Working Through a Minibinder for a Bacteroidota ABC-Three Component System Protein

The target is an ABC-three component systems C-terminal domain-containing protein from Bacteroidota; the sequence shown may be one domain of it. The binder is a minibinder of 64 residues.

Target sequence: MKEPKEIKLEQSGDNSSQYQSVGNMTVINERKATNYNQYLKLVSEFEKELEFGEIEFREFIDKIQHYTNNIDDKFIGLKKKLENGGFQNDYDWAKEMKHYYYMKITENALSKATQKIHGFILAKICVLFNFHIRGAISDGVPKEITRELIIAQVIQPIQEILGQDNVLDLYDDDITSMIYFLTGNCHIKWN
Starting binder sequence: MRRPRTAEEEQERRDLLEIQRLLVRFGKTGDQSYLRRAIRVAKRRGNEEVTRLLEFYERLATSN

Folding the sequences together gives this model.
């Protein structure tokens, strides 16, 4: 619930203009807080799971399959997707990073809370990459600049969500591995 | 205050710990045989959700 919206139930032209400007700022701040609050709920589940050892998979399995379903024969996977964006020279590294992340998420397959955190972060990466990186590549932004955009617009915002409650120890290399995992196994495109 | 686990809950915990040990070994070695063994344990226990999840991850093993 937005506190500024209740404050602005009174209607006037001046209030309407100020409300719109304040409302936009409030909506942006609420989105940041909402992402962190959603993450903290998952951290709480993780901590409870460590204490009690309880596991529940049903909803999470469906989400993971949605984000990691690589059934489309139209794509040759990681290599072709990187090639389509002009990043073919990164394939050997990206392949190893993709495999590293695959091993990590599979190792923790039985932890519902861990899988939920991965699913949450994977979803945020997909959104950030699609909104900030694909357009830059299609506009012909040089590779070096595109790599800096990936750091600034994908990796760093994810680190901000994780913050001081980074219970899975997901750092820049892990987040990079997640990008390549999503490229090879999901709908991230580099074009 | 925490309640004691039932015998069935304790057995399920032990089964999941065995699967988890195999998955840790898979994570350290990359040896698919550990993942396949974890799947066989899950199947023997009739845990269809864990079996389906691990088989899904097994399909993701291929590099491309």
């Amino acid at each position: 619930m937005k506190e500024p919206k209740e404050i602005k139930l009174e209607q006037s032209g001046d209030n309407s203009s100020q409300y719109q400007s304040v409302g936009n700022m409030t909506v942006i701040n609420e989105r940041k807080a909402t992402n962190y609050n959603q993450y903290l709920k998952l951290v709480s589940e993780f901590e409870k799971e460590l204490e009690f050892g309880e596991i529940e998979f049903r909803e999470f399995i469906d989400k993971i399959q949605h984000y990691t379903n690589n059934i489309d024969d139209k794509f040759i996977g990681l290599k072709k997707k990187l090639e389509n964006g002009g990043f073919q020279n990164d394939y050997d590294w990206a392949k190893e990073m993709k495999h590293y992340y695959y091993m990590k998420i599979t190792e923790n397959a039985l932890s519902k809370a861990t899988q939920k955190i991965h699913g949450f972060i994977l979803a945020k990466i997909c959104v950030l990459f699609n909104f900030h990186i694909r357009g830059a590549i299609s506009d012909g932004v040089p590779k070096e600049i595109t790599r800096e955009l990936i750091i600034a617009q994908v990796i760093q915002p994810i680190q901000e969500i994780l913050g001081q409650d980074n219970v899975l120890d997901l750092y820049d290399d892990d987040i990079t591995s997640m990008i390549y995992f999503l490229t090879g196994n999901c709908h991230i495109k580099w074009n | 205050m925490r309640r004691p686990r039932t015998a069935e809950e304790e057995q399920e915990r032990r089964d999941l710990l065995e699967i988890q040990r195999l998955l840790v070994r898979f994570g350290k070695t990359g040896d698919q045989s550990y993942l396949r063994r974890a799947i066989r344990v899950a199947k023997r226990r009739g845990n269809e959700e864990v079996t389906r999840l691990l088989e899904f991850y097994e399909r993701l093993a291929t590099s491309n």

The site on the target combines a loop running from E54 to F60, helix residues I64, Q65 and T68, a long helical stretch from K98 to E107, and the loop residues A109 and L110. It offers greasy and aromatic surface (F57, F60, Y102, L110) beside charged residues (E54, R58, K98, E107). The binder meets it mainly with helices 1 and 3, while helix 2 adds Q32 and L35. Every structure and every outcome below is computed, not measured, so experiments could show something different from these model predictions. Each step starts from the reference, the best design so far, and its replacements are carried forward only if the predicted outcome improves.

Q: Take the variant with E to Y at position 49, L to M at position 54 and A to E at position 61, all in helix 3 of the binder. Does the binder become less sticky toward the target?
A: Yes, much less sticky, by prediction. The starting design stays the reference. There, binder E49 packs on target R58 and forms a salt bridge with it, L54 only grazes target A109, and A61 packs on target Y102. The variant has no reliable modelled pose, so its new contacts cannot be read. One plausible factor is that tyrosine has no negative charge to pair with R58, but the three replacements are not separated.

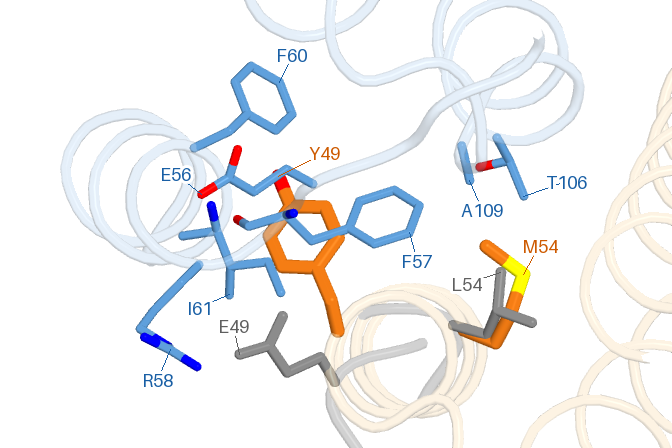
Replacement of E by Y at position 49 and L by M at position 54, laid onto the earlier design's pose, with the old side chains gray, the new ones orange and target residues including F57, R58 and A109 blue. These views use one predicted model apiece and draw its polar contacts as dashes; a bond that most other predictions lack is treated as absent in the text.

Q: Classify the variant with L to F at position 16 and F to L at position 26 in helix 1, plus L to K at position 35 in helix 2: affinity-enhancing, affinity-reducing or neutral toward the target?
A: Affinity-reducing, and strongly so, in the prediction. The reference is unchanged. In it, binder L16 lightly touches target L110, F26 packs on target Y102, M103 and T106, and L35 packs on T106. Again the model gives no trustworthy pose for the variant. Lysine puts a charge where a greasy leucine sat, which may contribute, though the step cannot single out any one replacement.

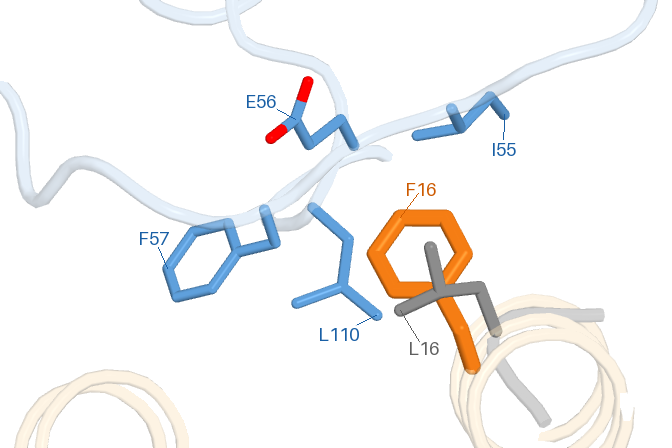
Replacement of L by F at position 16, shown near target residues I55, E56, F57 and L110.

Q: Give me a call on L to M at position 53, F to H at position 56 and N to Q at position 64: keep, cut or indifferent?
A: Keep; predicted binding improves by a large margin, and all three replacements enter the reference. In helix 3, binder M53 still packs on target F57 and A109, trading I61 for F60. H56 gives up I64 and Q65, keeps T68, and adds F60, N69 and a hydrogen bond to T68. In the end loop, N64's hydrogen bond to target K98 gives way to a backbone-to-backbone bond between Q64 and target L78. Nearby, binder E49 leaves R58 for F57 and E59, and Y57 loses a hydrogen bond to Q115. Histidine's polar ring can bond with T68 where phenylalanine's cannot, a likely part of the gain, but the credit remains shared.

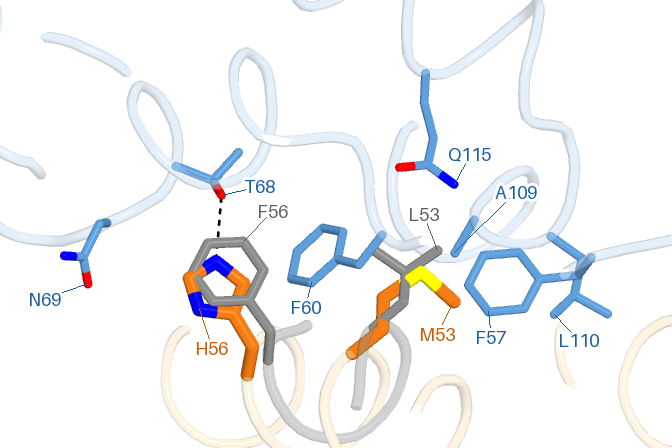
Replacement of L by M at position 53 and F by H at position 56, shown with target residues F57, F60, T68, N69 and A109.

Q: Would it be possible for you to tell me how binding shifts, if at all, with V to T at position 24 in helix 1 and A to G at position 61 in helix 3?
A: It shifts upward in the prediction, a plain gain, so T24 and G61 join the reference. Yet the contacts barely move: binder residue 24 grazes target E107 before and after, and residue 61 goes from packing on target Y102 to merely touching it. These contacts do not explain the improvement, and nothing here says which replacement matters.

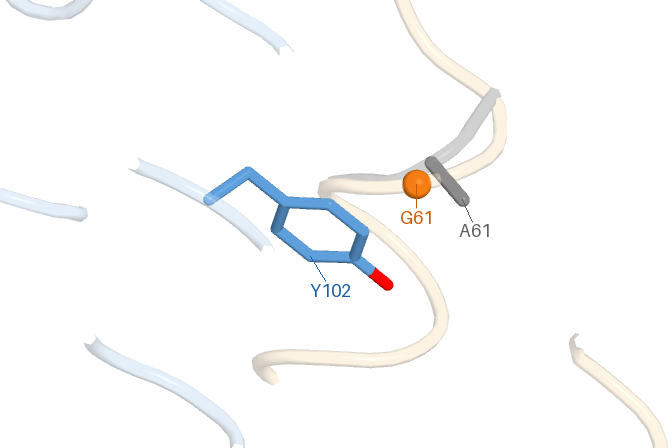
Replacement of A by G at position 61, shown beside target residue Y102.

Q: I'm tempted to drop Q to R at position 20, G to E at position 27 and G to L at position 61 from the panel. Would that mean missing a better binder?
A: No, drop it; binding is predicted to decline sharply, and the reference stands. In helix 1, R20 still packs on target I55 but loses the hydrogen bond that Q20's side chain made to the backbone of E107. E27 packs on target M103 and E107, which places two negative charges close together. In helix 3, L61 packs on Y102. Elsewhere, binder L23 loses E107 and L110, and Q32 loses its hydrogen bond to Y102. Repulsion between E27 and E107 is a reasonable suspect, though not an isolated one.

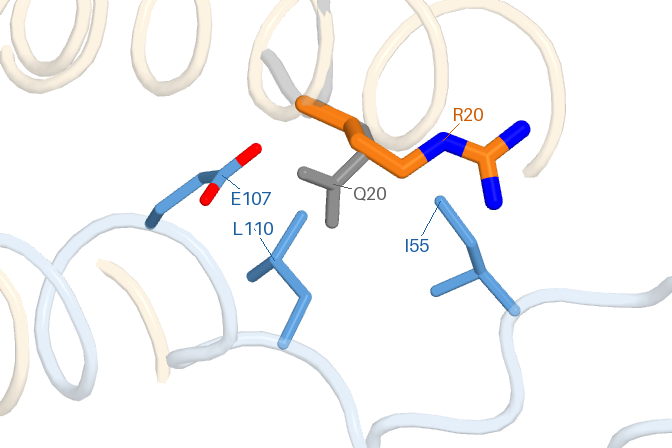
Replacement of Q by R at position 20, shown with target residues I55, E107 and L110.

Q: With L to Q at position 35 in helix 2 and E to M at position 49 in helix 3, does the binder become less sticky toward the target?
A: Yes, less sticky, according to the model, and neither replacement is kept. Binder Q35 swaps leucine's packing on target T106 for a hydrogen bond to Y102. M49 keeps F57 but loses E59 and the hydrogen bond that E49 makes to the backbone of F60. Binder K28 gains a salt bridge with E107, while Y57 loses its backbone hydrogen bond to Y102. Methionine cannot replace glutamate's charged, hydrogen-bonding group, which may account for some of the loss.

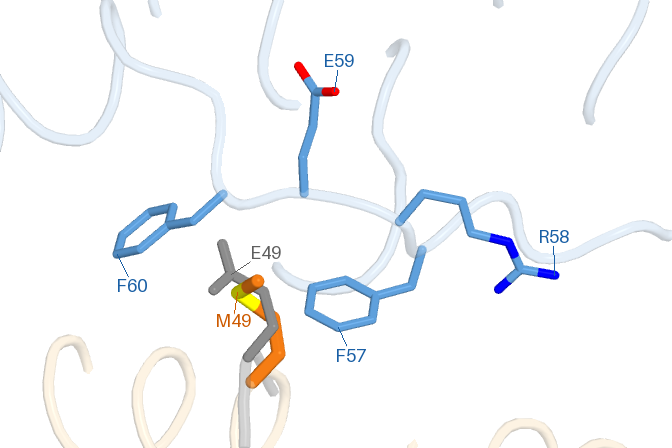
Replacement of E by M at position 49, shown with target residues F57, R58, E59 and F60.

Q: Classify the variant with R to Y at position 5, in a loop, and F to L at position 26, in helix 1: affinity-enhancing, affinity-reducing or neutral?
A: Affinity-reducing, as predicted by the model; the reference holds. Binder R5 makes a salt bridge with target E54, and Y5 only brushes that residue. L26 still packs on target M103 and T106 but loses Y102, and binder L35 drops its packing on T106. Tyrosine carries no positive charge to answer E54, and leucine has no aromatic ring to set against Y102. Either loss could matter.

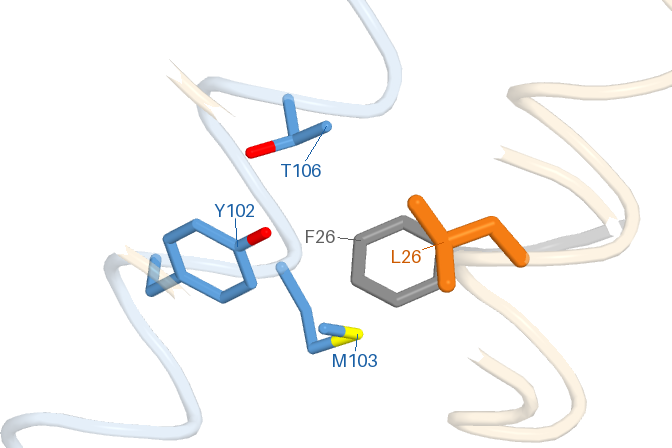
Replacement of F by L at position 26, shown with target residues Y102, M103 and T106.

Q: Give me a call on Q to S at position 20 in helix 1 and E to Q at position 58 in helix 3: keep, cut or indifferent?
A: Cut; predicted binding worsens, and the reference is unchanged. Binder S20 still packs on target I55 but no longer hydrogen-bonds to the backbone of E107. Residue 58 grazes Y102 in either form. The visible difference is therefore at position 20, where serine's shorter side chain may not reach as glutamine's does. That is an inference, since the two replacements were made together.

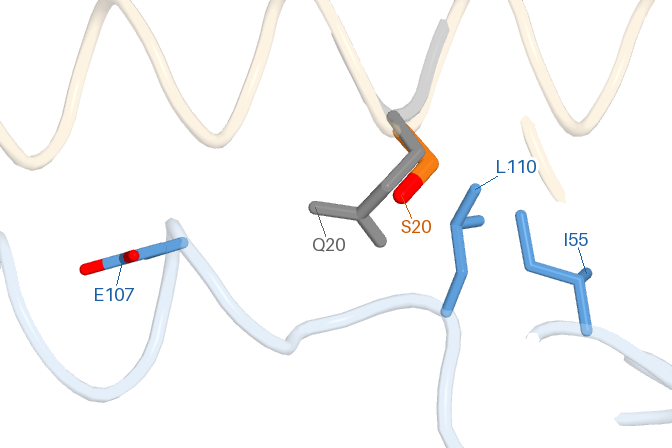
Replacement of Q by S at position 20, shown with target residues I55, E107 and L110.

Q: Would it be possible for you to tell me how binding shifts, if at all, with V to M at position 50 and L to I at position 60, both in helix 3?
A: It shifts upward, a plain predicted gain, and both replacements are carried forward. The partners stay the same: binder residue 50 packs on target F57 and L110, and residue 60 packs on T68, Y102 and F181. The one listed addition is binder E49 packing on F60. Greasy side chains evidently suit both places, but the contacts do not show why this pair should beat the old one.

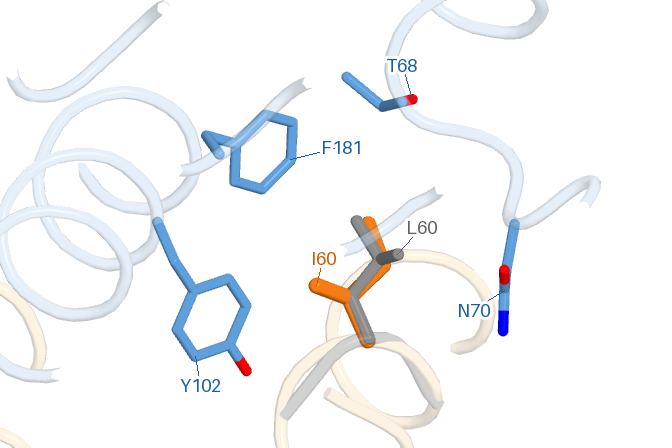
Replacement of L by I at position 60, shown with target residues T68, N70, Y102 and F181.

Q: I'm tempted to drop M to L at position 50 and G to L at position 61 from the panel. Would that mean missing a better binder?
A: No, drop it; binding is predicted to decline, and M50 and G61 remain in the reference. Binder L50 keeps target F57 but loses L110. L61 packs on Y102, but the backbone hydrogen bond from G61 to Y102 disappears. L16 gains E56 and Y57 gains packing on Y102, while L23 loses E107, Q32 loses its hydrogen bond to Y102 and L35 loses T106. The bulk of leucine at position 61 may disturb the contacts around Y102, but position 50 changed too.

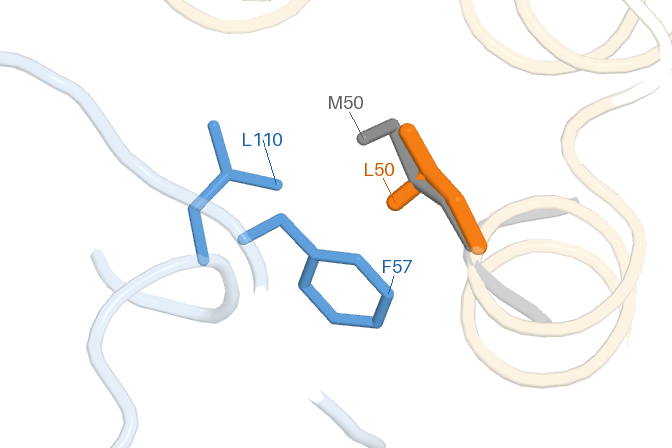
Replacement of M by L at position 50, shown with target residues F57 and L110.

Q: With E to N at position 49, M to F at position 50 and R to M at position 52, all in helix 3, does the binder become less sticky toward the target?
A: Yes, far less sticky, in the model's estimate. The reference stays. Binder N49 hydrogen-bonds to the backbone of target R58 but loses E49's packing on F57, E59 and F60 and its bond to the backbone of F60. F50 keeps both F57 and L110. M52 has no steady contact, whereas R52 hydrogen-bonds to Q65. Binder Q64 also trades its backbone bond to K98 for packing on F75. Asparagine is shorter than glutamate, which could explain the thinner contact at position 49.

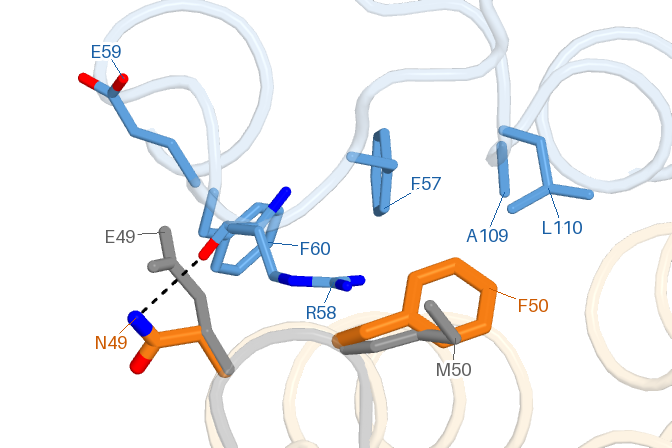
Replacement of E by N at position 49 and M by F at position 50, shown with target residues F57, R58, E59, F60 and L110.

Q: Classify the helix 3 variant with M to T at position 53, Y to L at position 57 and G to H at position 61: affinity-enhancing, affinity-reducing or neutral?
A: Affinity-reducing, with a large predicted loss, so nothing is carried forward. Binder T53 keeps target F60 and picks up I61, but loses F57, A109 and L110. L57 keeps F60 and T106, but loses I105, A109 and the backbone hydrogen bond to Y102. H61 packs on Y102 and M103 in place of glycine's backbone bond. Farther off, R5 loses its salt bridge with E54. Threonine is smaller and more polar than methionine, a poor match for this greasy patch, though three changes share the blame.

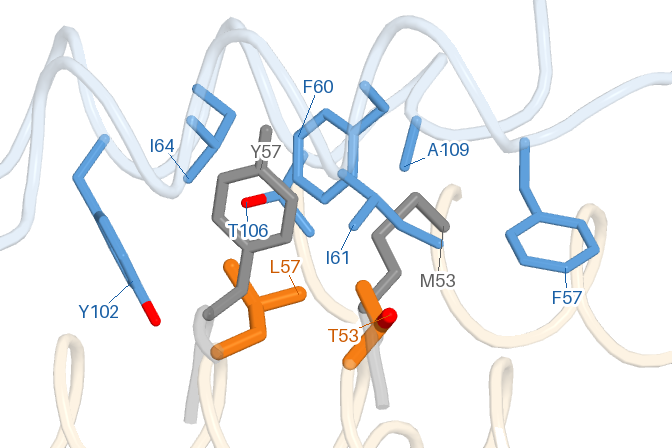
Replacement of M by T at position 53 and Y by L at position 57, shown with target residues F57, F60, Y102, T106 and A109.

Q: Give me a call on F to A at position 26 in helix 1, with M to L at position 53 and I to L at position 60 in helix 3: keep, cut or indifferent?
A: Cut; binding worsens in the prediction, and the reference holds. Binder A26 merely grazes target T106, where F26 packs on Y102, M103 and T106. L53 loses only L110, and L60 keeps all its partners. K28 gains a salt bridge with E107, but L23 loses E107, L35 loses T106 and G61 loses its backbone bond to Y102. Alanine is too small to fill phenylalanine's place, which is the clearest candidate cause, not a proven one.

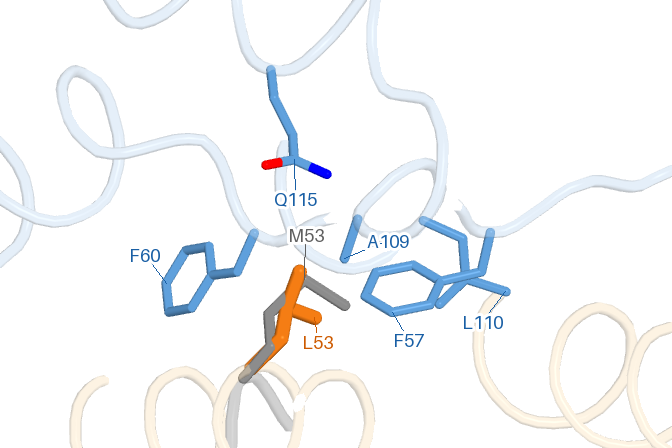
Replacement of M by L at position 53, shown with target residues F57, F60, A109, L110 and Q115.

Q: Would it be possible for you to tell me how binding shifts, if at all, with E to M at position 49 and Y to H at position 57, both in helix 3?
A: It shifts downward by prediction, and E49 and Y57 stay. Binder M49 retains only target F57, losing E59, F60 and the bond to F60's backbone. H57 does rather well on paper: it keeps I105, T106, A109 and the backbone bond to Y102, and adds a hydrogen bond to T106, losing only F60. M53 also loses L110, and G61 its backbone bond to Y102. The lost polar contact at position 49 may outweigh the new one at position 57.

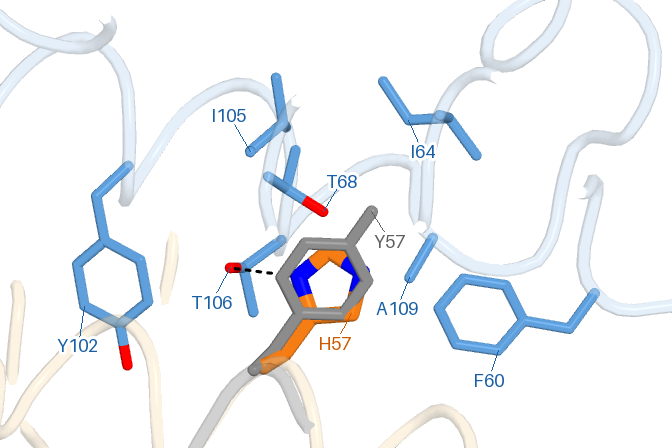
Replacement of Y by H at position 57, shown with target residues F60, Y102, I105, T106 and A109.

Q: I'm tempted to drop F to L at position 26, Q to M at position 32 and M to A at position 53 from the panel. Would that mean missing a better binder?
A: No, drop it; the model expects a large decline, and the reference is kept. In helix 1, binder L26 only skims target Y102, M103 and T106. In helix 2, M32 packs on Y102 but loses Q32's hydrogen bond to it. In helix 3, A53 holds on to F60 alone, without F57, A109 or L110. Losing so much greasy side chain at positions 26 and 53 probably hurts, in proportions this step cannot reveal.

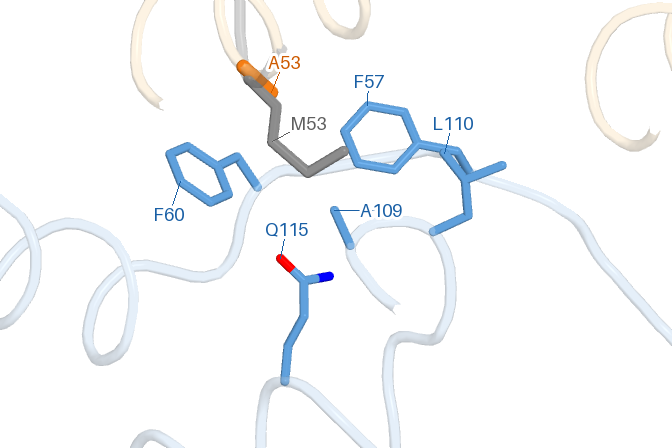
Replacement of M by A at position 53, shown with target residues F57, F60, A109, L110 and Q115.

Q: With E to D at position 49, M to A at position 53 and H to F at position 56, all in helix 3, does the binder become less sticky toward the target?
A: Yes, much less sticky, as modelled, and the reference is unchanged. Binder D49 keeps its charge and target F57, but loses E59, F60 and the bond to F60's backbone. A53 keeps F57 and F60 but not A109 or L110. F56 regains I64 and Q65 and loses T68, including the hydrogen bond. Aspartate is shorter than glutamate, so charge alone may not be enough at position 49, though the other two changes could weigh as much.

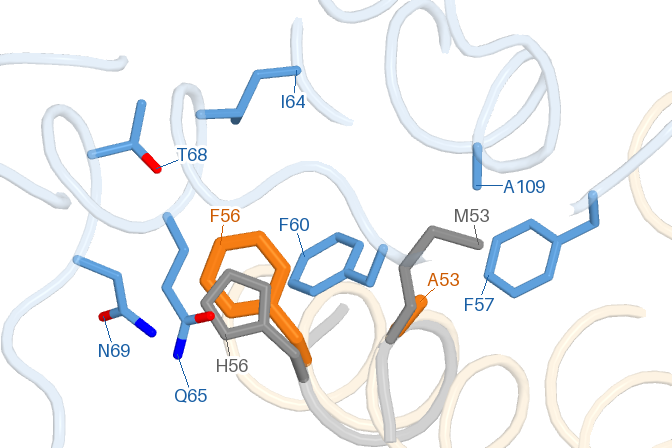
Replacement of M by A at position 53 and H by F at position 56, shown with target residues F57, F60, I64, Q65, T68 and N69.

Q: Classify the variant with R to Q at position 52 in helix 3 and Q to E at position 64 in the end loop: affinity-enhancing, affinity-reducing or neutral?
A: Neutral; predicted binding is about the same, and the reference keeps R52 and Q64. Binder Q52 only grazes target Q65, losing R52's hydrogen bond, and E64 only grazes K98, losing Q64's backbone bond. Two hydrogen bonds vanish at little predicted cost, which suggests that these contacts contribute modestly, or that the two replacements offset each other.

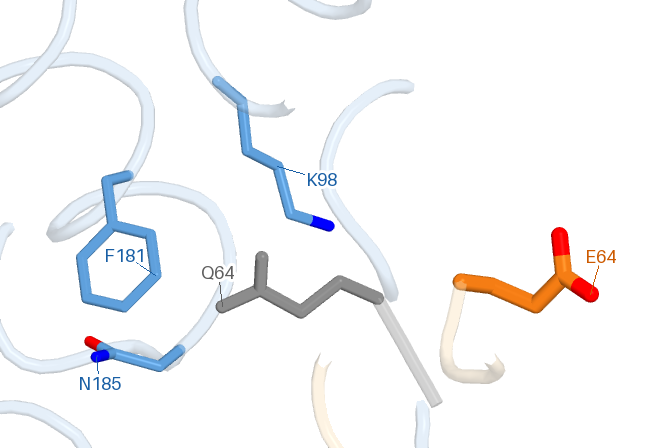
Replacement of Q by E at position 64, shown with target residues K98, F181 and N185.

Q: Give me a call on R to K at position 5, in a loop, and Y to D at position 57, in helix 3: keep, cut or indifferent?
A: Cut; predicted binding worsens greatly. In the reference, binder R5 makes a salt bridge with target E54, and Y57 packs on F60, I105, T106 and A109, with a backbone bond to Y102. The variant yields no dependable pose, so its contacts are unknown. Lysine keeps the positive charge, whereas aspartate replaces a large aromatic ring with a small charged group. The second change looks the likelier culprit, but that is inference.

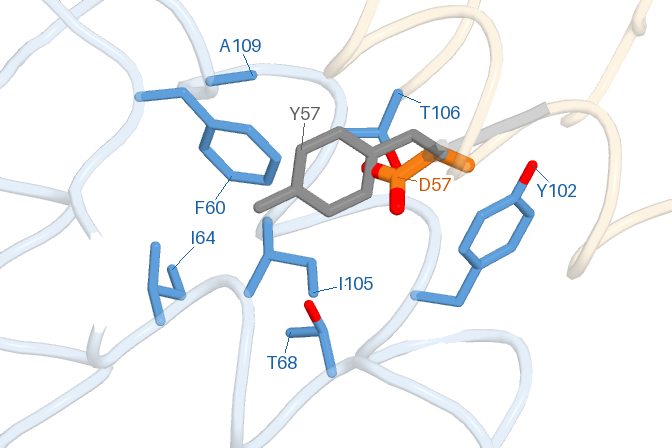
Replacement of Y by D at position 57, laid onto the earlier design's pose, with target residues F60, Y102, I105, T106 and A109.

The overall best is the design reached with M50 and I60. It differs from the start by T24, M50, M53, H56, I60, G61 and Q64, and is predicted to bind far better.

Final binder sequence: MRRPRTAEEEQERRDLLEIQRLLTRFGKTGDQSYLRRAIRVAKRRGNEEMTRMLEHYERIGTSQ

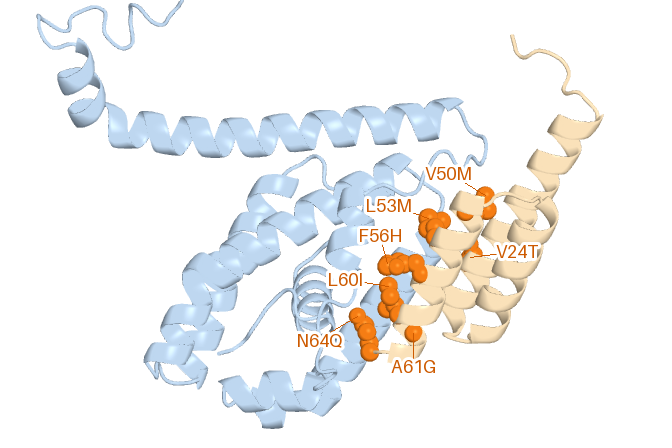
The whole final complex, with the target pale blue, the binder pale orange and the side chains that differ from the start shown as orange spheres.

What does this target want from a binder? The predictions favor a greasy, well-filled core. Position 53 does best with methionine against F57, F60, A109 and L110; threonine and alanine lose contacts there, and leucine also sat in a weaker variant. Position 26 favors phenylalanine against Y102, M103 and T106, since every step with leucine or alanine there fell. Position 57 favors tyrosine over leucine, histidine or aspartate. Methionine at position 50 and isoleucine at position 60 suit their greasy neighbors.

Polar side chains matter at particular spots. Position 49 favors glutamate, long enough to reach the backbone of F60; tyrosine, methionine, asparagine and aspartate all appeared in losing steps. Histidine at position 56 suits T68, glutamine at position 20 suits the backbone of E107, and arginine at position 5 suits E54. Position 61 favors glycine beside Y102, while positions 52 and 64 seem more forgiving. Best avoided are a negative charge near E107, bulk at position 61 and shrunken side chains in the core. Most replacements were tested in company, so these are leanings of the model, not separate proofs.